Researcher: The target is a bacterial GAF domain-containing protein: MKDKTKLLITLEELLKKDFSLDEKIKEALKLIFEAFEAKNCTFHRADSGDSFLHLVDQIGLPEKIAQIASKIPIGKGMAGICAERKEAVTMCNLQKDESGVARPAAKDTKVEGAVVVPLINKEGKVIATLGIGKSGEYDYSDDEIVSLKKCAQLLMEKLSQ

The starting minibinder is: MDIVELLRRLDDADRETRKELLREYFRENNSEESKSDVYLASMFSGPYKEIIKPYDEVIEEIS

In silico complex, binder last:
């Protein structure tokens, strides 16, 4: 298990500081990006109509890709599927093929592993999503996903306030 | 066709149409950056799982 206890402690302390919510999200993404050694990370919030996810902040996406990710319909893409299903979504889990058709090894085309986790409030509504990606065919472990979910829970509690 | 229009059309297409759209796009946008951009963008659009498999097949064809 990659030990994320230090990340969670540091994140809790960050969230207690007298910073604006926007600044807390920005700093939290930096902590998560570094601790998971991510190539990119994203934080989206659901709009009041629950139709779209809006990008709040990101690290590591090319500008044109960040623009594409700026408004995501619920049910579309990894983040939109995560929000619709109310559960973590990984690239690996969605690409498994029980018929034996394996995803070919990616050429040097920057294939990445990714996971998105939901931020779910006390009413069971997804209010935001938190995503990370890593270079190469990376299969995020259950322990890594649990750690990311814990980060998401801490952020969710702050957003609810 | 730019990447935004490509993604819009990929969303509504069947598998063979997705492959043809990707072939068309990569005939005019054949840099490694363009390939990486489509891959990353697919993570945020439409039924990305159904897009990624045709993407991998087309990338292999043009390699």
């Amino acid at each position: 298990m990659k030990d994320k206890t230090k990340l969670l402690i540091t994140l809790e302390e960050l969230l207690k500081k007298d910073f604006s919510l926007d600044e807390k999200i920005k700093e939290a993404l930096k902590l998560i990006f570094e601790a998971f050694e991510a190539k990119n990370c994203t934080f989206h919030r659901a709009d009041s109509g629950d139709s779209f996810l809006h990008l709040v902040d990101q690290i590591g996406l090319p500008e044109k890709i960040a623009q594409i990710a700026s408004k995501i319909p619920i049910g579309k893409g990894m983040a939109g599927i995560c929000a619709e299903r109310k559960e973590a979504v990984t690239m690996c889990n969605l690409q498994k093929d029980e018929s034996g058709v394996a995803r070919p090894a990616a050429k040097d085309t920057k294939v990445e592993g990714a996971v998105v986790v939901p931020l779910i409030n006390k009413e069971g509504k997804v209010i935001a999503t938190l995503g990370i990606g890593k270079s190469g065919e990376y299969d995020y472990s259950d322990d890594e996903i649990v750690s990311l979910k814990k980060c998401a829970q801490l952020l969710m509690e702050k957003l609810s306030q | 066709m730019d990447i935004v229009e490509l993604l819009r059309r990929l969303d509504d297409a069947d598998r063979e149409t997705r492959k043809e759209l990707l072939r068309e796009y990569f005939r005019e946008n054949n840099s490694e950056e363009s390939k990486s951009d489509v891959y990353l963008a697919s993570m945020f659009s439409g039924p990305y799982k159904e897009i990624i498999k045709p993407y991998d097949e087309v990338i292999e064809e043009i390699s």

All structures and changes in binding here come from computation, not measurement.

What does the binder mutation Y48F, in helix 4, do?

Modeller: It leaves predicted affinity about the same. Y48 rests against the target's G77, M78, M91 and L94. Phenylalanine, lacking the hydroxyl, keeps only M91 and L94, and binder Y39 loses touch with target V111. The remaining nonpolar contacts seem sufficient. The starting design stays the running best.

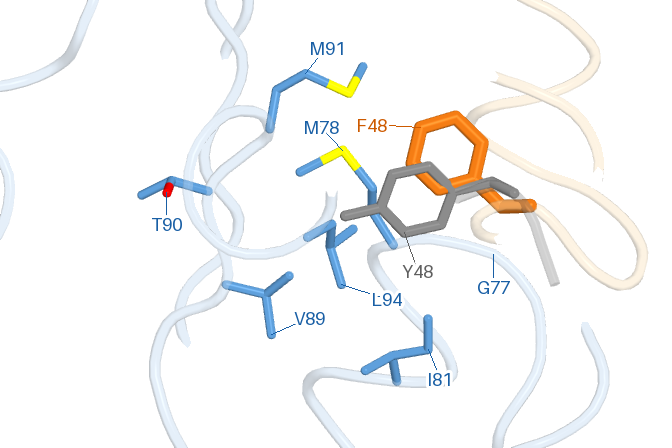
Y48F near target G77, M78, M91 and L94, with the old side chain gray, the new one orange and target residues blue. These views use one predicted model apiece and draw its polar contacts as dashes; the text counts only contacts that most of the models share.

Researcher: What about A41V, in helix 3?

Modeller: That is expected to reduce affinity, so it is dropped. A41 lies against target I68, and with valine the binder cannot be placed reliably. A branched side chain may be too bulky for this spot.

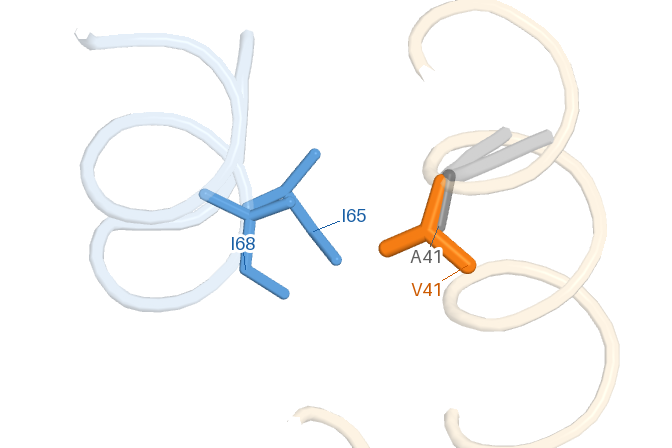
A41V beside target I65 and I68.

Researcher: And Y39F, in the same helix?

Modeller: It comes out level in the prediction, and tyrosine stays. Removing the hydroxyl costs a hydrogen bond to the backbone of target E112, but the ring still meets the target's M91, V111 and E112. The ring appears to matter more than that bond.

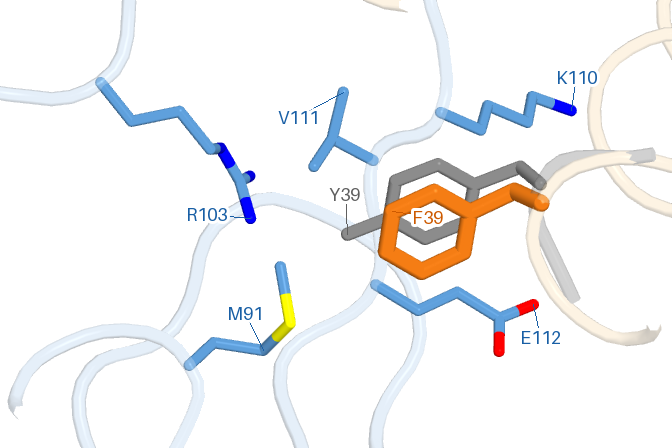
Y39F with target M91, V111 and E112.

Researcher: How does F44D, also in helix 3, fare?

Modeller: The predicted effect is strongly negative. F44 sits in a largely hydrophobic pocket formed by the target's T42, L61, I65, A69 and I72. With aspartate, no dependable bound arrangement emerges, probably because a short, charged group neither fills the pocket nor sheds its water easily. F44 stays.

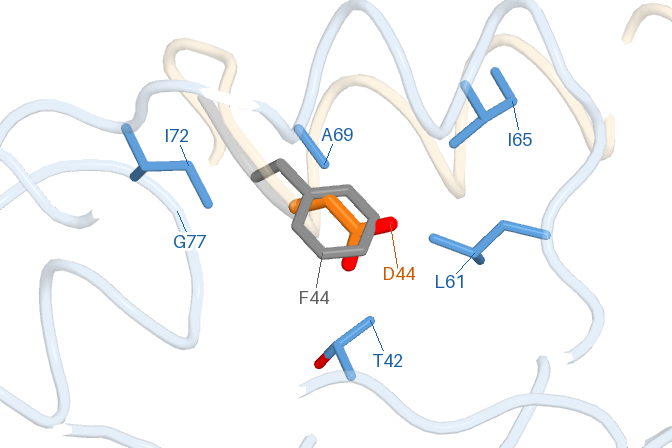
F44D among target T42, L61, I65, A69 and I72.

Researcher: What happens with I59L, in helix 4?

Modeller: Predicted affinity hardly moves, so the running best is unchanged. Isoleucine only grazes target T109 and leucine makes no lasting contact, which suggests a peripheral position.

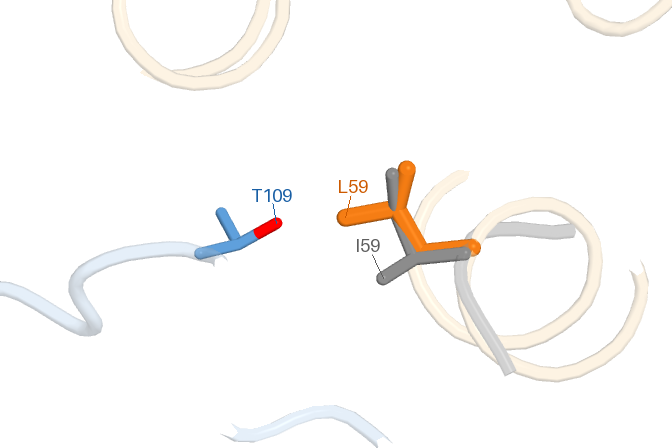
I59L near target T109.

Researcher: And S45V, in the loop between helices 3 and 4?

Modeller: It comes out ahead in the prediction and becomes the running best. Serine brushes target G77, while the nonpolar valine brushes both K76 and G77. Elsewhere, binder I52 gains contact with target M91, and binder Y48 loses target L94. Such light local contacts do not explain the gain, though valine may alter how the loop positions helix 4.

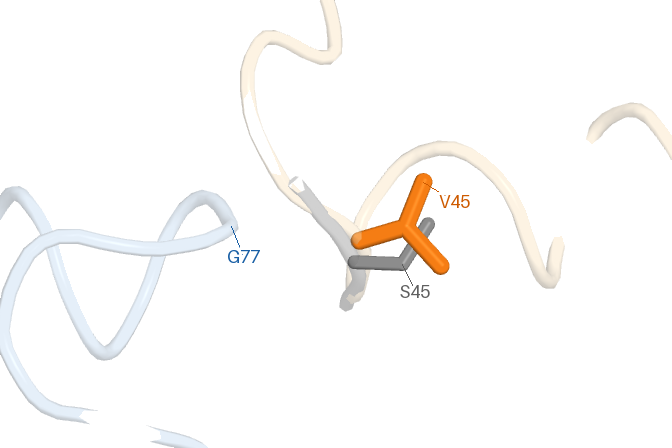
S45V beside target G77.

Researcher: With V45 in place, what does M43L do in helix 3?

Modeller: It is expected to enhance affinity and is carried forward too. Both residues touch target M78 and form a backbone-to-backbone hydrogen bond with it, but leucine trades contact with target A114 for M91. Its less flexible hydrophobic side chain may fit better against these methionines.

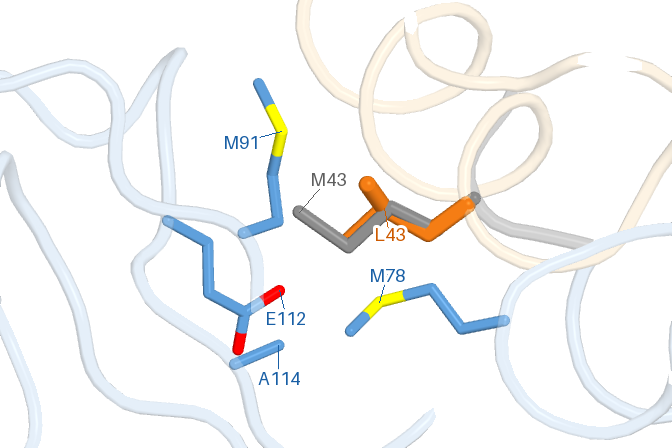
M43L with target M78, M91 and A114.

Researcher: What about K49R, in helix 4?

Modeller: The predicted effect is neutral, so lysine stays. Arginine preserves the positive charge and the contact with target M91, and adds a hydrogen bond to the backbone of target T90. That bond may do little more than replace one with water.

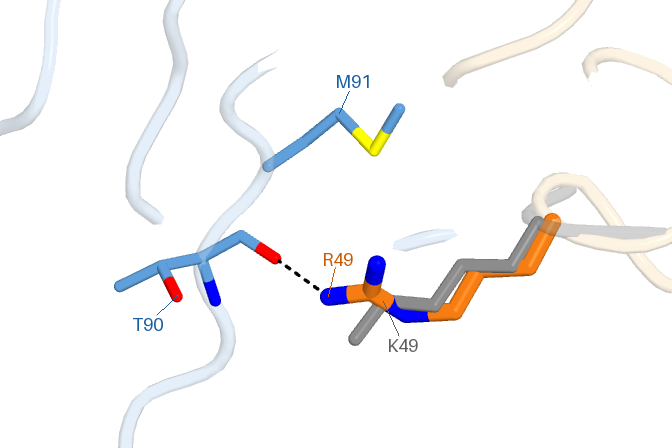
K49R next to target T90 and M91.

Researcher: How does Y39I compare?

Modeller: It falls far behind in the prediction and is discarded. Y39 touches target V111 and E112 and hydrogen-bonds to the latter's backbone, whereas isoleucine holds no stable contact. The binder also shifts, and among other changes its L40 leaves target L61. Hydrophobicity alone seems insufficient without the ring's reach and flat shape.

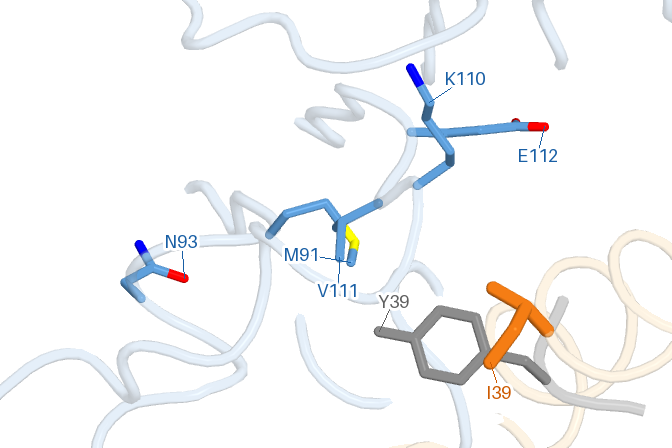
Y39I near target M91, V111 and E112.

Researcher: The next step is E32A+E33D, both in helix 3. What results?

Modeller: Affinity is expected to stay much the same, and neither is kept. Alanine removes the salt bridge from E32 to target K110, and the shorter aspartate loses E33's faint contact with target K64. The bridge looks dispensable, perhaps because water screens it, although the individual effects are not separated.

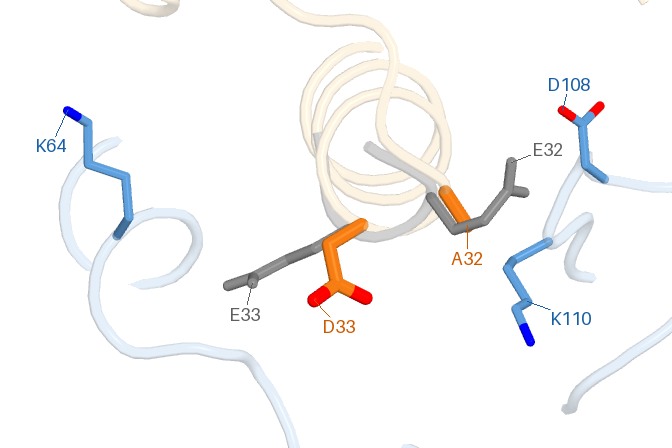
E32A+E33D with target K64, D108 and K110.

Researcher: And E32I+F44D?

Modeller: The pair is expected to reduce affinity sharply and is dropped. The running best has the E32 bridge to target K110 and F44 in its pocket, while this variant has no trustworthy placement. F44D alone was very damaging in the earlier prediction, making it the likely cause, but the share of E32I is unknown.

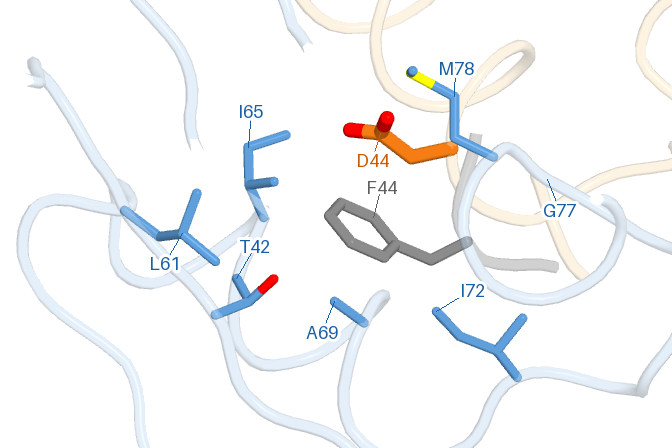
F44D with target T42, L61, I65, A69 and I72.

Researcher: What does F44E do?

Modeller: It comes out far behind in the prediction, so F44 remains. Of the target's pocket residues, glutamate retains only A69. Binder L40 also loses target L61, and binder A41 loses target I68. Though longer than aspartate, glutamate presumably faces the same problem of charge in nonpolar surroundings.

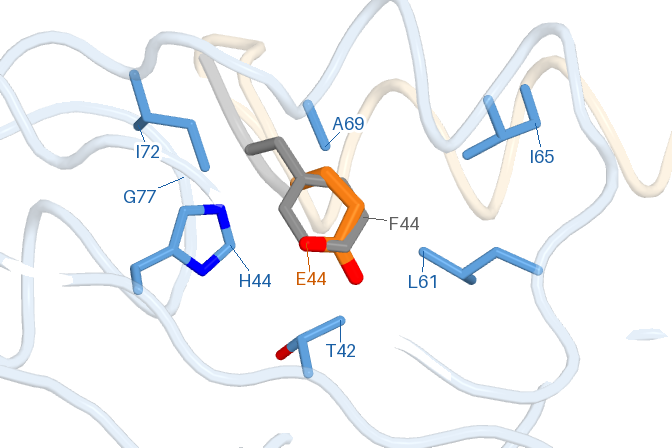
F44E among target T42, L61, I65, A69 and I72.

Researcher: How about A41G+D56K, in helices 3 and 4?

Modeller: The predicted effect is positive, and both join S45V+M43L in the running best. D56 hydrogen-bonds to target N93. Lysine instead lays its long side chain against target L94 and V111 and hydrogen-bonds to the backbone of target K110. Glycine gives up alanine's packing against target I68, only skimming it and I65. Meanwhile, target K64 exchanges binder D37 for a salt bridge with binder D2 and contacts with I3 and V4. Lysine's reach or the room left by glycine could be responsible, but neither mutation is tried alone.

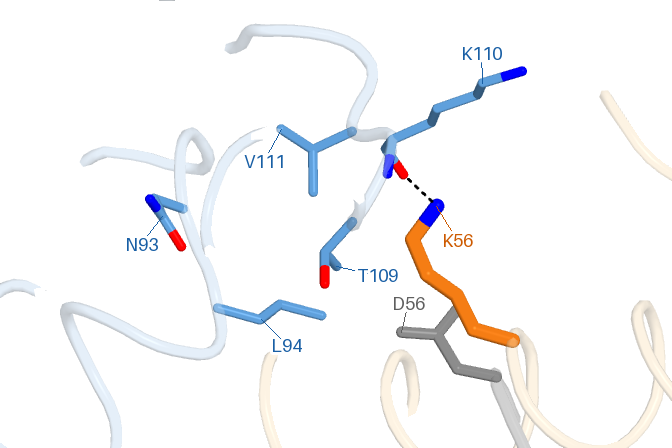
D56K near target N93, L94, K110 and V111.

Researcher: What does Y39F do on this new background?

Modeller: There is no appreciable change in predicted affinity, and Y39 is retained. Phenylalanine loses the hydrogen bond to the backbone of target E112, still touches that residue and picks up target M91. Again, the hydroxyl seems optional.

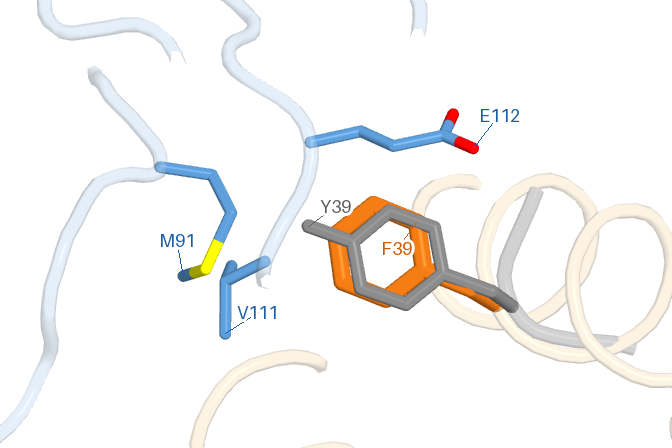
Y39F beside target M91, V111 and E112.

Researcher: And Y55W, in helix 4?

Modeller: It roughly ties with the running best in the prediction and is not adopted. Neither tyrosine nor tryptophan engages the target consistently, so the larger ring apparently has nothing to cover.

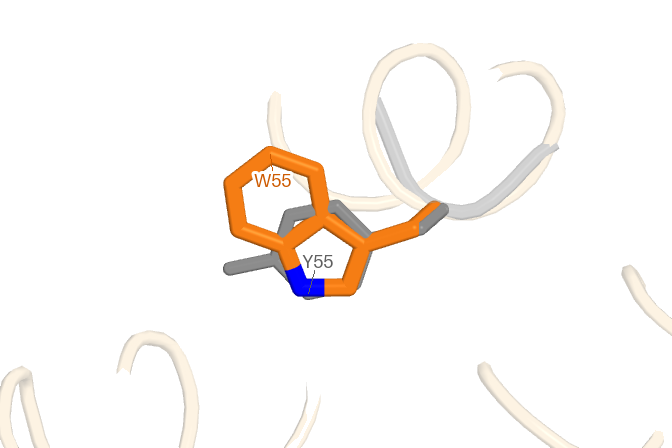
Y55W, with no target residue close enough to be drawn.

Researcher: What is the effect of F44E with G41 and K56 present?

Modeller: It is expected to reduce affinity greatly, and is set aside. Contact with the target's pocket again shrinks to A69. Target K64 also loses binder D2, I3 and V4 and pairs with binder D37 once more. The changes elsewhere do not appear to make up for the missing ring.

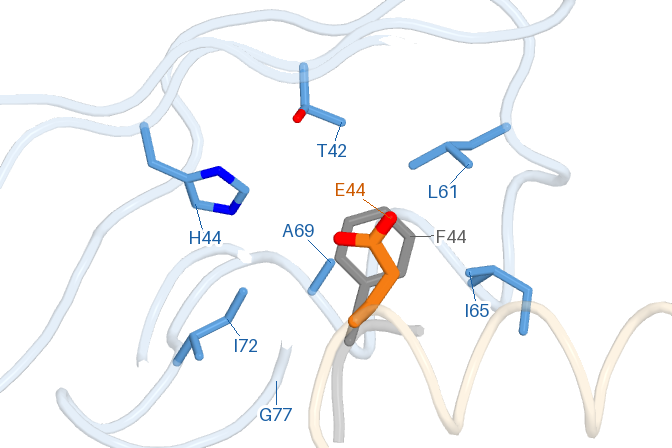
F44E with target T42, L61, I65, A69 and I72.

Researcher: How does Y39K fare?

Modeller: The predicted effect is heavily negative, so tyrosine stays. Lysine still touches target E112 and replaces the backbone hydrogen bond with a salt bridge. However, binder G46 loses its backbone hydrogen bond to target G77, binder Y48 loses contact with that glycine, and binder D11 no longer nestles against target K76. As with isoleucine, removing the ring seems to unsettle the wider interface.

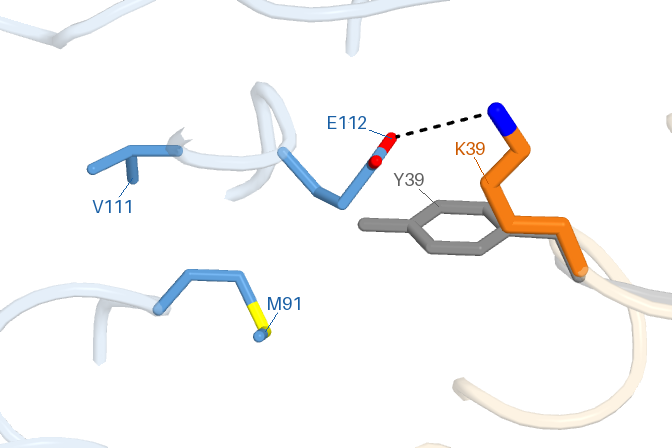
Y39K near target M91, V111 and E112.

Researcher: Which design is best overall?

Modeller: The one carrying A41G+M43L+S45V+D56K, which comes out far ahead of the start in the prediction and has a confidently modelled interface. Its sequence is: MDIVELLRRLDDADRETRKELLREYFRENNSEESKSDVYLGSLFVGPYKEIIKPYKEVIEEIS

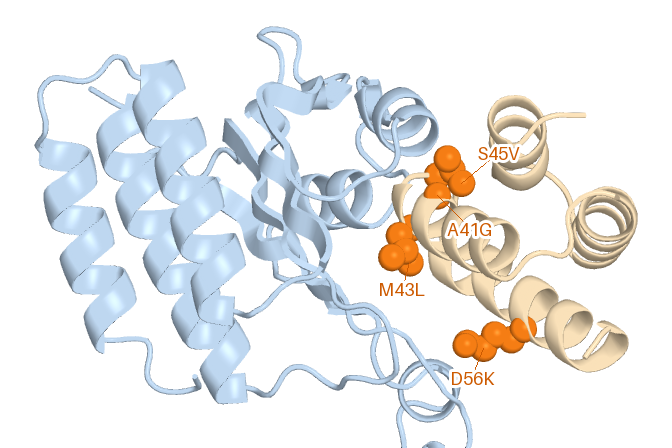
The final complex, with the target pale blue, the binder pale orange and side chains that differ from the start as orange spheres.

Researcher: What does this target want from a binder?

Modeller: The predictions favor aromatic anchors at binder positions 44 and 39: phenylalanine in the pocket of target T42, L61, I65, A69 and I72, and tyrosine or phenylalanine against target E112. They also favor leucine at 43, against target M78 and M91, and valine at 45, in a stretch where binder L43 and G46 form backbone hydrogen bonds to target M78 and G77. Position 48 accepts either tyrosine or phenylalanine. A small residue suits 41, beside target I68, with glycine there favored in combination with lysine at 56.

They argue against acidic residues at 44, isoleucine or lysine at 39, and valine at 41. The changes tried at 32, 33, 49, 55 and 59 make little predicted difference, so the priority is to preserve the rings and the close nonpolar fit around them.